Mutating an antibody Fv against a TusA family sulfurtransferase

The starting design is an antibody Fv with these heavy and light chains: VH: DVQLKQSGPGLVQPSQSLSITCTVSGFSLTSNGVHWVRQSPGKGLEWLGVIFYDGDTNYNAAFISRLTISKDNSKSQVFFKMNSLQANDTGIYYCGRDDGTGLIDYWGQGTSVTVSS VL: DIQMTQTTSSLSASLGDRVTISCRASQDISAYLNWYQQKPDGTVKLLIYYVVLLNSGVPSRFSGSGSGTDYSLTISNLEQEDIATYFCQQSRYPPLTFGGGTKLEIK

Its target is a sulfurtransferase of the TusA family: MATGRYDRSIAMKQQFTTWWDWLLSKDVISISRELHCVELPDGEVVRVTHTVDCMDTACPRPQMAVMNMMESMEKGDVLELITDNPSAIETVPALVLVLYSEHLATIHTDDGWSIYIRKGE

All structures and outcomes here are computed predictions, with nothing measured in a laboratory. Numbering runs sequentially along each chain rather than following an antibody scheme.

At the start, heavy W47, V50 and F52 and light P94 and L96 surround target W19. Light Y32 and Y50 lie against the helix carrying target M64 and M67. Salt bridges join heavy D54 and D56 to target K26, heavy D99 and D105 to target R61, and light R92 to target E71. Each variant is built on and compared with the best so far, called the working design.

1. What comes of changing light Y to N at position 32 and light S to V at position 91? Prediction: affinity is about the same, and the starting design stays. Light N32 gives up the tyrosine's packing on target M64 and M67 and only grazes N68, while light V91, like the serine, hardly reaches target W19. New contacts elsewhere, including heavy V50 with target W22, may offset the loss.

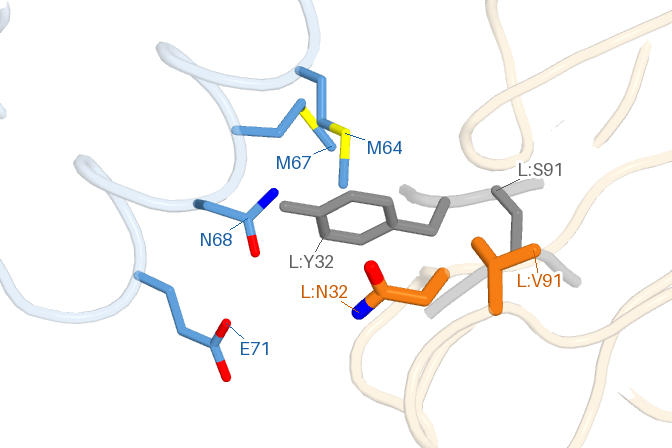
Light Y to N at position 32 and S to V at position 91 near target M64, M67 and N68, with old side chains gray, new ones orange and target residues blue. The close-ups each come from a single predicted structure, whose polar contacts are dashed; only those that persist from model to model count as bonds in the text.

2. What about heavy T to S at position 101 with light P to Y at position 94? Prediction: this variant comes out ahead and becomes the working design. Light Y94 keeps the packing on target T18 and W19 and adds packing and a backbone hydrogen bond with T17. Unlike proline, tyrosine has a backbone NH to donate, which may help. Heavy S101 keeps target R61 and M64 but loses P60, and the pose shifts, so neither mutation can take sole credit.

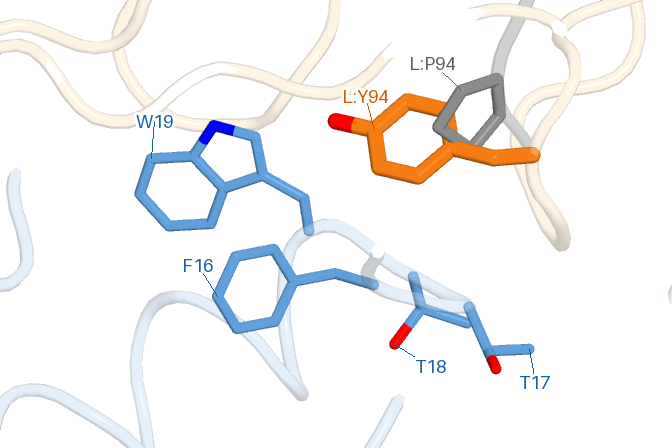
Light P to Y at position 94 beside target T17, T18 and W19.

3. How do heavy Y to R at position 59, heavy G to N at position 100 and light V to I at position 52 fare? Prediction: affinity is lower, and none is kept. Heavy N100 packs against target W19 and hydrogen bonds to the A58 backbone, and light I52 adds target A94 to its V98 contact. However, heavy R59 and I64 lose target K13, and heavy N58 loses target F16. The contacts single out no cause.

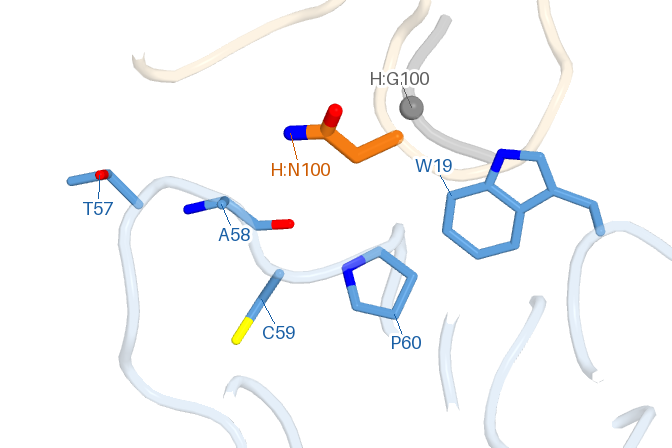
Heavy G to N at position 100 near target W19, A58 and P60.

4. What follows from heavy G to Y at position 102 and light Y to L at position 93? Prediction: the variant comes out behind and is dropped. Heavy Y102 gains packing and a hydrogen bond with target W19, but light L93 only brushes target T17 and T18, where the tyrosine rests. Heavy D56 also loses its hydrogen bond to target W22. These losses may outweigh the gain.

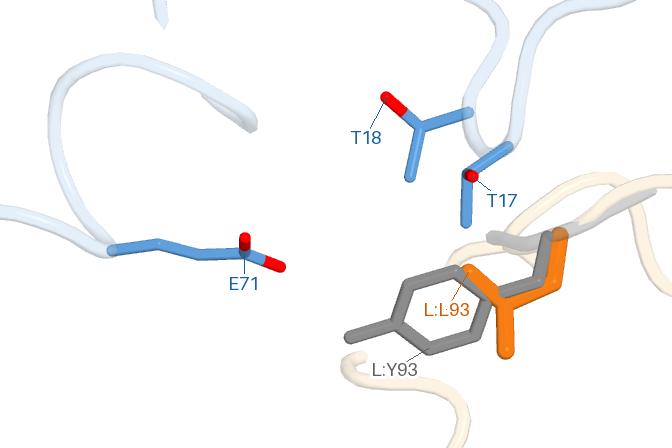
Light Y to L at position 93 beside target T17 and T18.

5. What if heavy S to R at position 101 joins light S to N at position 30? Prediction: binding is far worse, and the working design stands. Beforehand, heavy S101 sits against target R61 and M64, and light S30 skims target M67 and L99. The variant cannot be placed reliably, so its contacts are unknown. A long, positive side chain beside target R61 could be crowded or repelled, but that is conjecture.

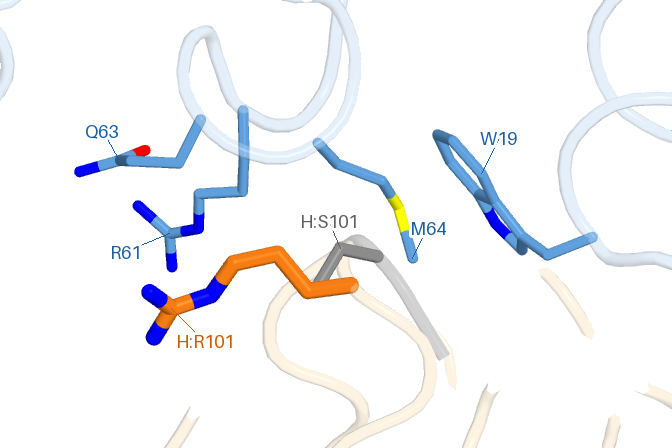
Heavy S to R at position 101 with target R61 and M64.

6. How does heavy Y to R at position 59 do alongside light Y to P at position 93? Prediction: affinity is higher, and both mutations are carried forward. The contacts do not explain it, since heavy R59 loses target K13 and light P93 keeps only faint contact with target T17 and T18. Proline might stiffen the loop that presents light Y94.

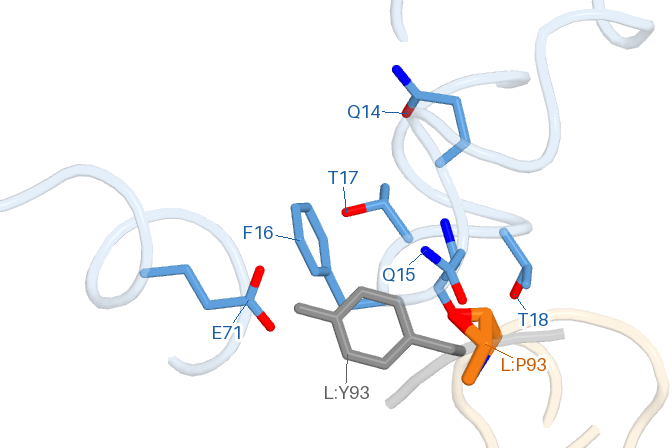
Light Y to P at position 93 near target F16, T17 and T18.

7. What is the effect of heavy N to D at position 32, heavy Y to S at position 53 and light Y to K at position 32? Prediction: the variant binds better and is the new working design. Light K32 retains the tyrosine's packing on target M67 and hydrogen bond to N68, and forms a salt bridge with E71. That charge pairing plausibly helps, though it is not tested alone. Heavy S53 largely lets go of target W22, which gains a hydrogen bond from heavy D54. Heavy position 32 has no lasting contact either way.

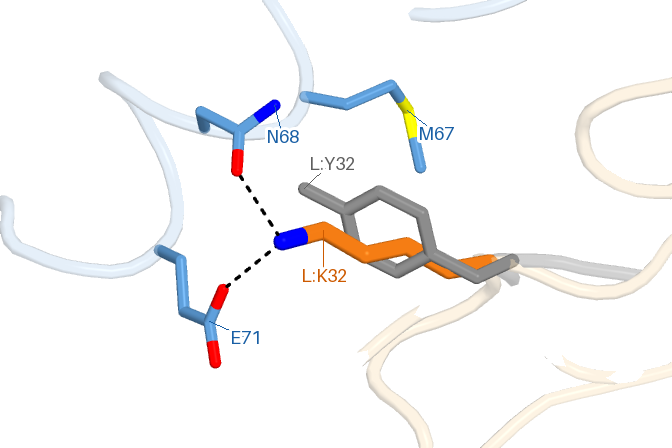
Light Y to K at position 32 beside target M67, N68 and E71.

8. What happens with heavy G to N at position 102 and light Y to L at position 94? Prediction: affinity is far lower, so both are discarded. Light L94 still meets target T17 but loses the backbone hydrogen bond and the packing on T18 and W19. Heavy N102 adds only a glancing contact. Leucine may cover this stretch less well than an aromatic ring.

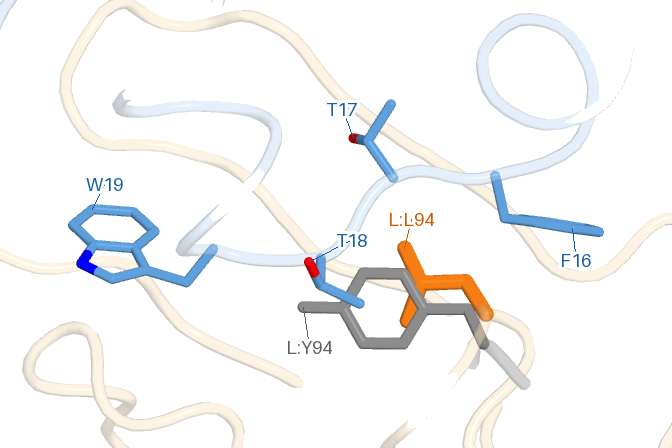
Light Y to L at position 94 beside target T17, T18 and W19.

9. Where do heavy G to N at position 100 and light S to F at position 30 lead? Prediction: the pair comes out ahead and enters the working design. Heavy N100 trades the glycine's backbone hydrogen bond with target W19 for a side-chain bond to the A58 backbone. Light F30 lies against target E71, as the serine does. Heavy L103 and light Y49 gain packing on target M64, so better burial of that methionine may contribute.

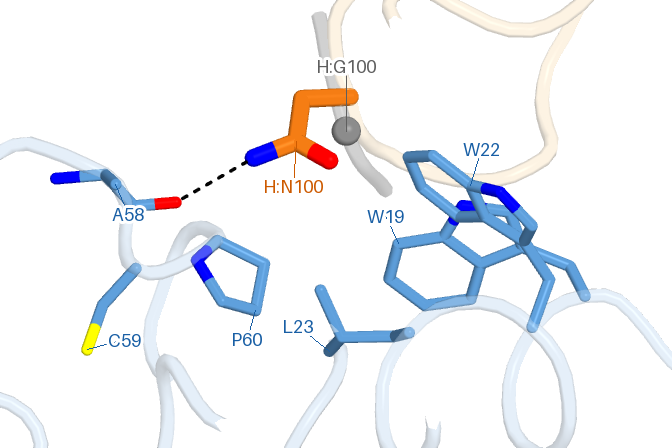
Heavy G to N at position 100 among target W19, W22 and A58.

10. What about heavy S to R at position 53 with light Y to V at position 94? Prediction: binding is worse, and neither is kept. Light V94 preserves the backbone bond to target T17 and the packing on W19 but loses T18. Heavy R53 makes only marginal contacts, while neighboring heavy D54 loses its hydrogen bond to target W22 and its packing on W22 and K26. Either site could be responsible.

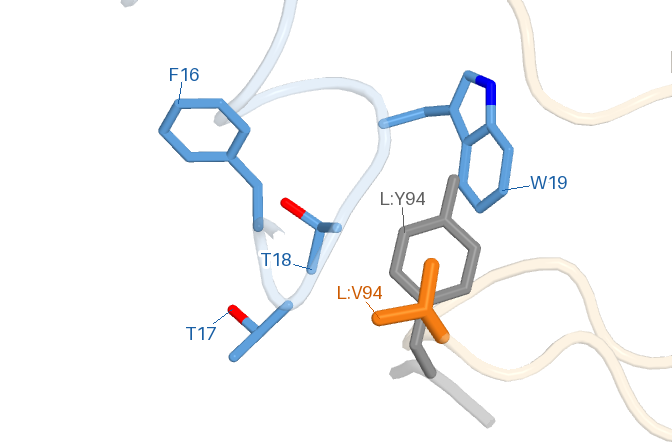
Light Y to V at position 94 beside target T17, T18 and W19.

11. How do heavy R to G at position 59 and light Y to L at position 94 fare together? Prediction: they come out behind, leaving the working design unchanged. Heavy G59 loses the backbone hydrogen bond to target Q15, and the pose moves. Light L94 keeps its backbone bond to target T17 but none of the tyrosine's packing, again suggesting that the ring matters.

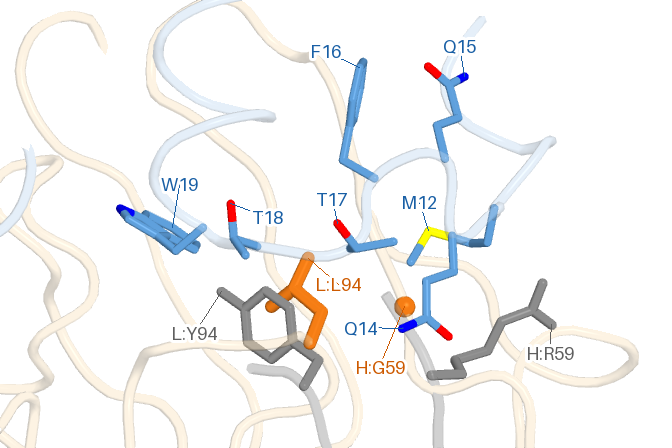
Light Y to L at position 94 and heavy R to G at position 59 near target Q15, T17 and W19.

12. What results from heavy N to D at position 100 and heavy S to F at position 101? Prediction: affinity is much lower, and the variant is set aside. Heavy D100 exchanges the bond to target A58 for a salt bridge with R61, and heavy F101 packs against target W19 instead of M64. Heavy L103 also loses target M64. The new charge and bulk may rearrange the loop at a cost the salt bridge cannot repay.

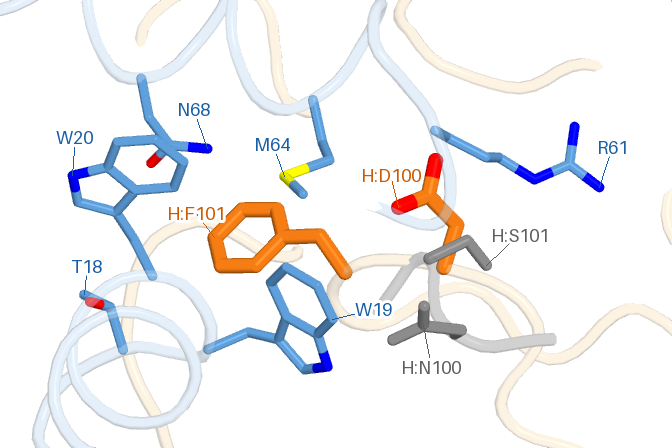
Heavy N to D at position 100 and S to F at position 101 near target W19, R61 and M64, with the old binder overlaid on the new pose.

13. What if heavy D to F at position 98 accompanies light L to W at position 53? Prediction: this variant binds far worse and is dropped. Heavy F98 gains packing on target W19 and W22, and light W53 meets target Q63, T91 and L95, just as the leucine does. Yet light F30 loses target E71, and light K32 stops packing on target M67 and N68. The larger side chains may push that light loop off the helix.

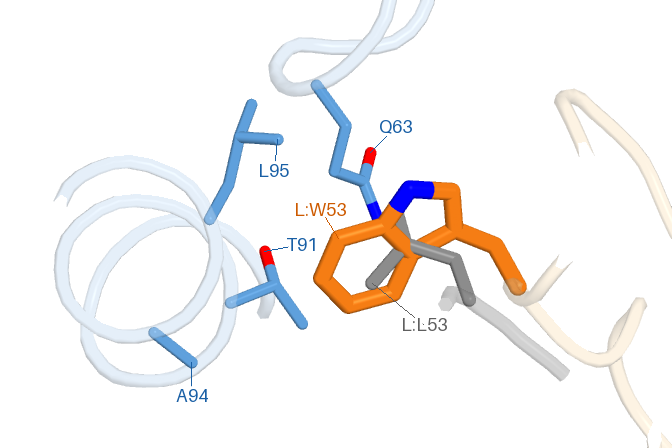
Light L to W at position 53 beside target Q63, T91 and L95.

14. What do light V to T at position 52 and light R to K at position 92 bring? Prediction: the variant comes out far behind and is not kept. Polar light T52 loses the valine's hold on nonpolar target A94 and V98. Light K92 keeps the charge but loses the salt bridge to target E71, perhaps because it lacks arginine's reach and broad hydrogen-bonding tip.

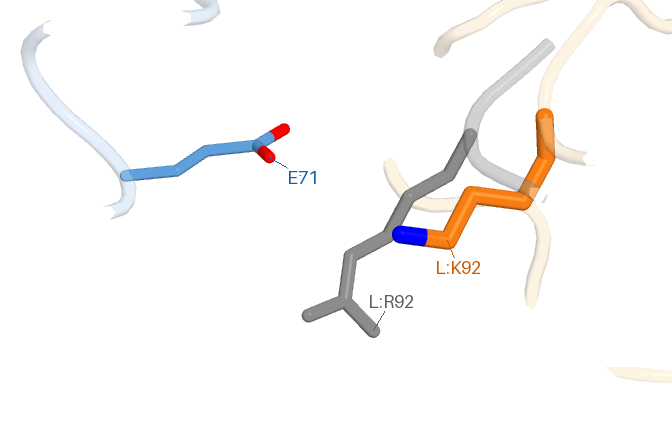
Light R to K at position 92 beside target E71.

The best design overall is variant 9, which is predicted to bind far better than the start: VH: DVQLKQSGPGLVQPSQSLSITCTVSGFSLTSDGVHWVRQSPGKGLEWLGVIFSDGDTNRNAAFISRLTISKDNSKSQVFFKMNSLQANDTGIYYCGRDDNSGLIDYWGQGTSVTVSS VL: DIQMTQTTSSLSASLGDRVTISCRASQDIFAKLNWYQQKPDGTVKLLIYYVVLLNSGVPSRFSGSGSGTDYSLTISNLEQEDIATYFCQQSRPYPLTFGGGTKLEIK

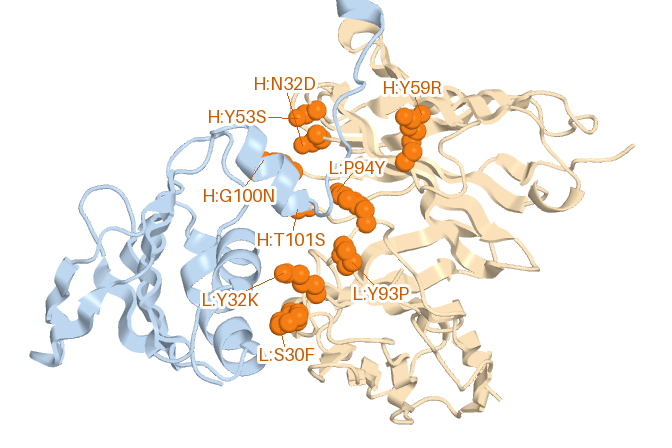
The whole final complex, with the target pale blue, the binder pale orange and side chains that differ from the start as orange spheres.

What does this target want from a binder? Along target T17 to W19, the predictions favor light Y94, which combines a backbone bond with aromatic packing, next to light P93. At target E71 they favor the positive pair light K32 and R92, with light F30 alongside. Target M64 and M67 take nonpolar cover, supplied between them by light Y49, light Y50 and heavy L103. The patch at target A94, L95 and V98 suits the aliphatic light V51, V52 and L53.

On the heavy chain, the favored design sets aromatic F52 against target W22 and acidic D54 against target K26, while heavy N58 and R59 hydrogen bond to target F16 and Q15. Neutral heavy N100 reaches the target A58 backbone, beside small heavy S101 and G102.

The predictions disfavor variants with aliphatic replacements for light Y94, larger residues at heavy 101 or 102, added bulk at heavy 98 and light 53, or the seemingly mild pairing of light T52 and K92. Because every variant combines mutations, these preferences are firmer for the combinations than for any single position.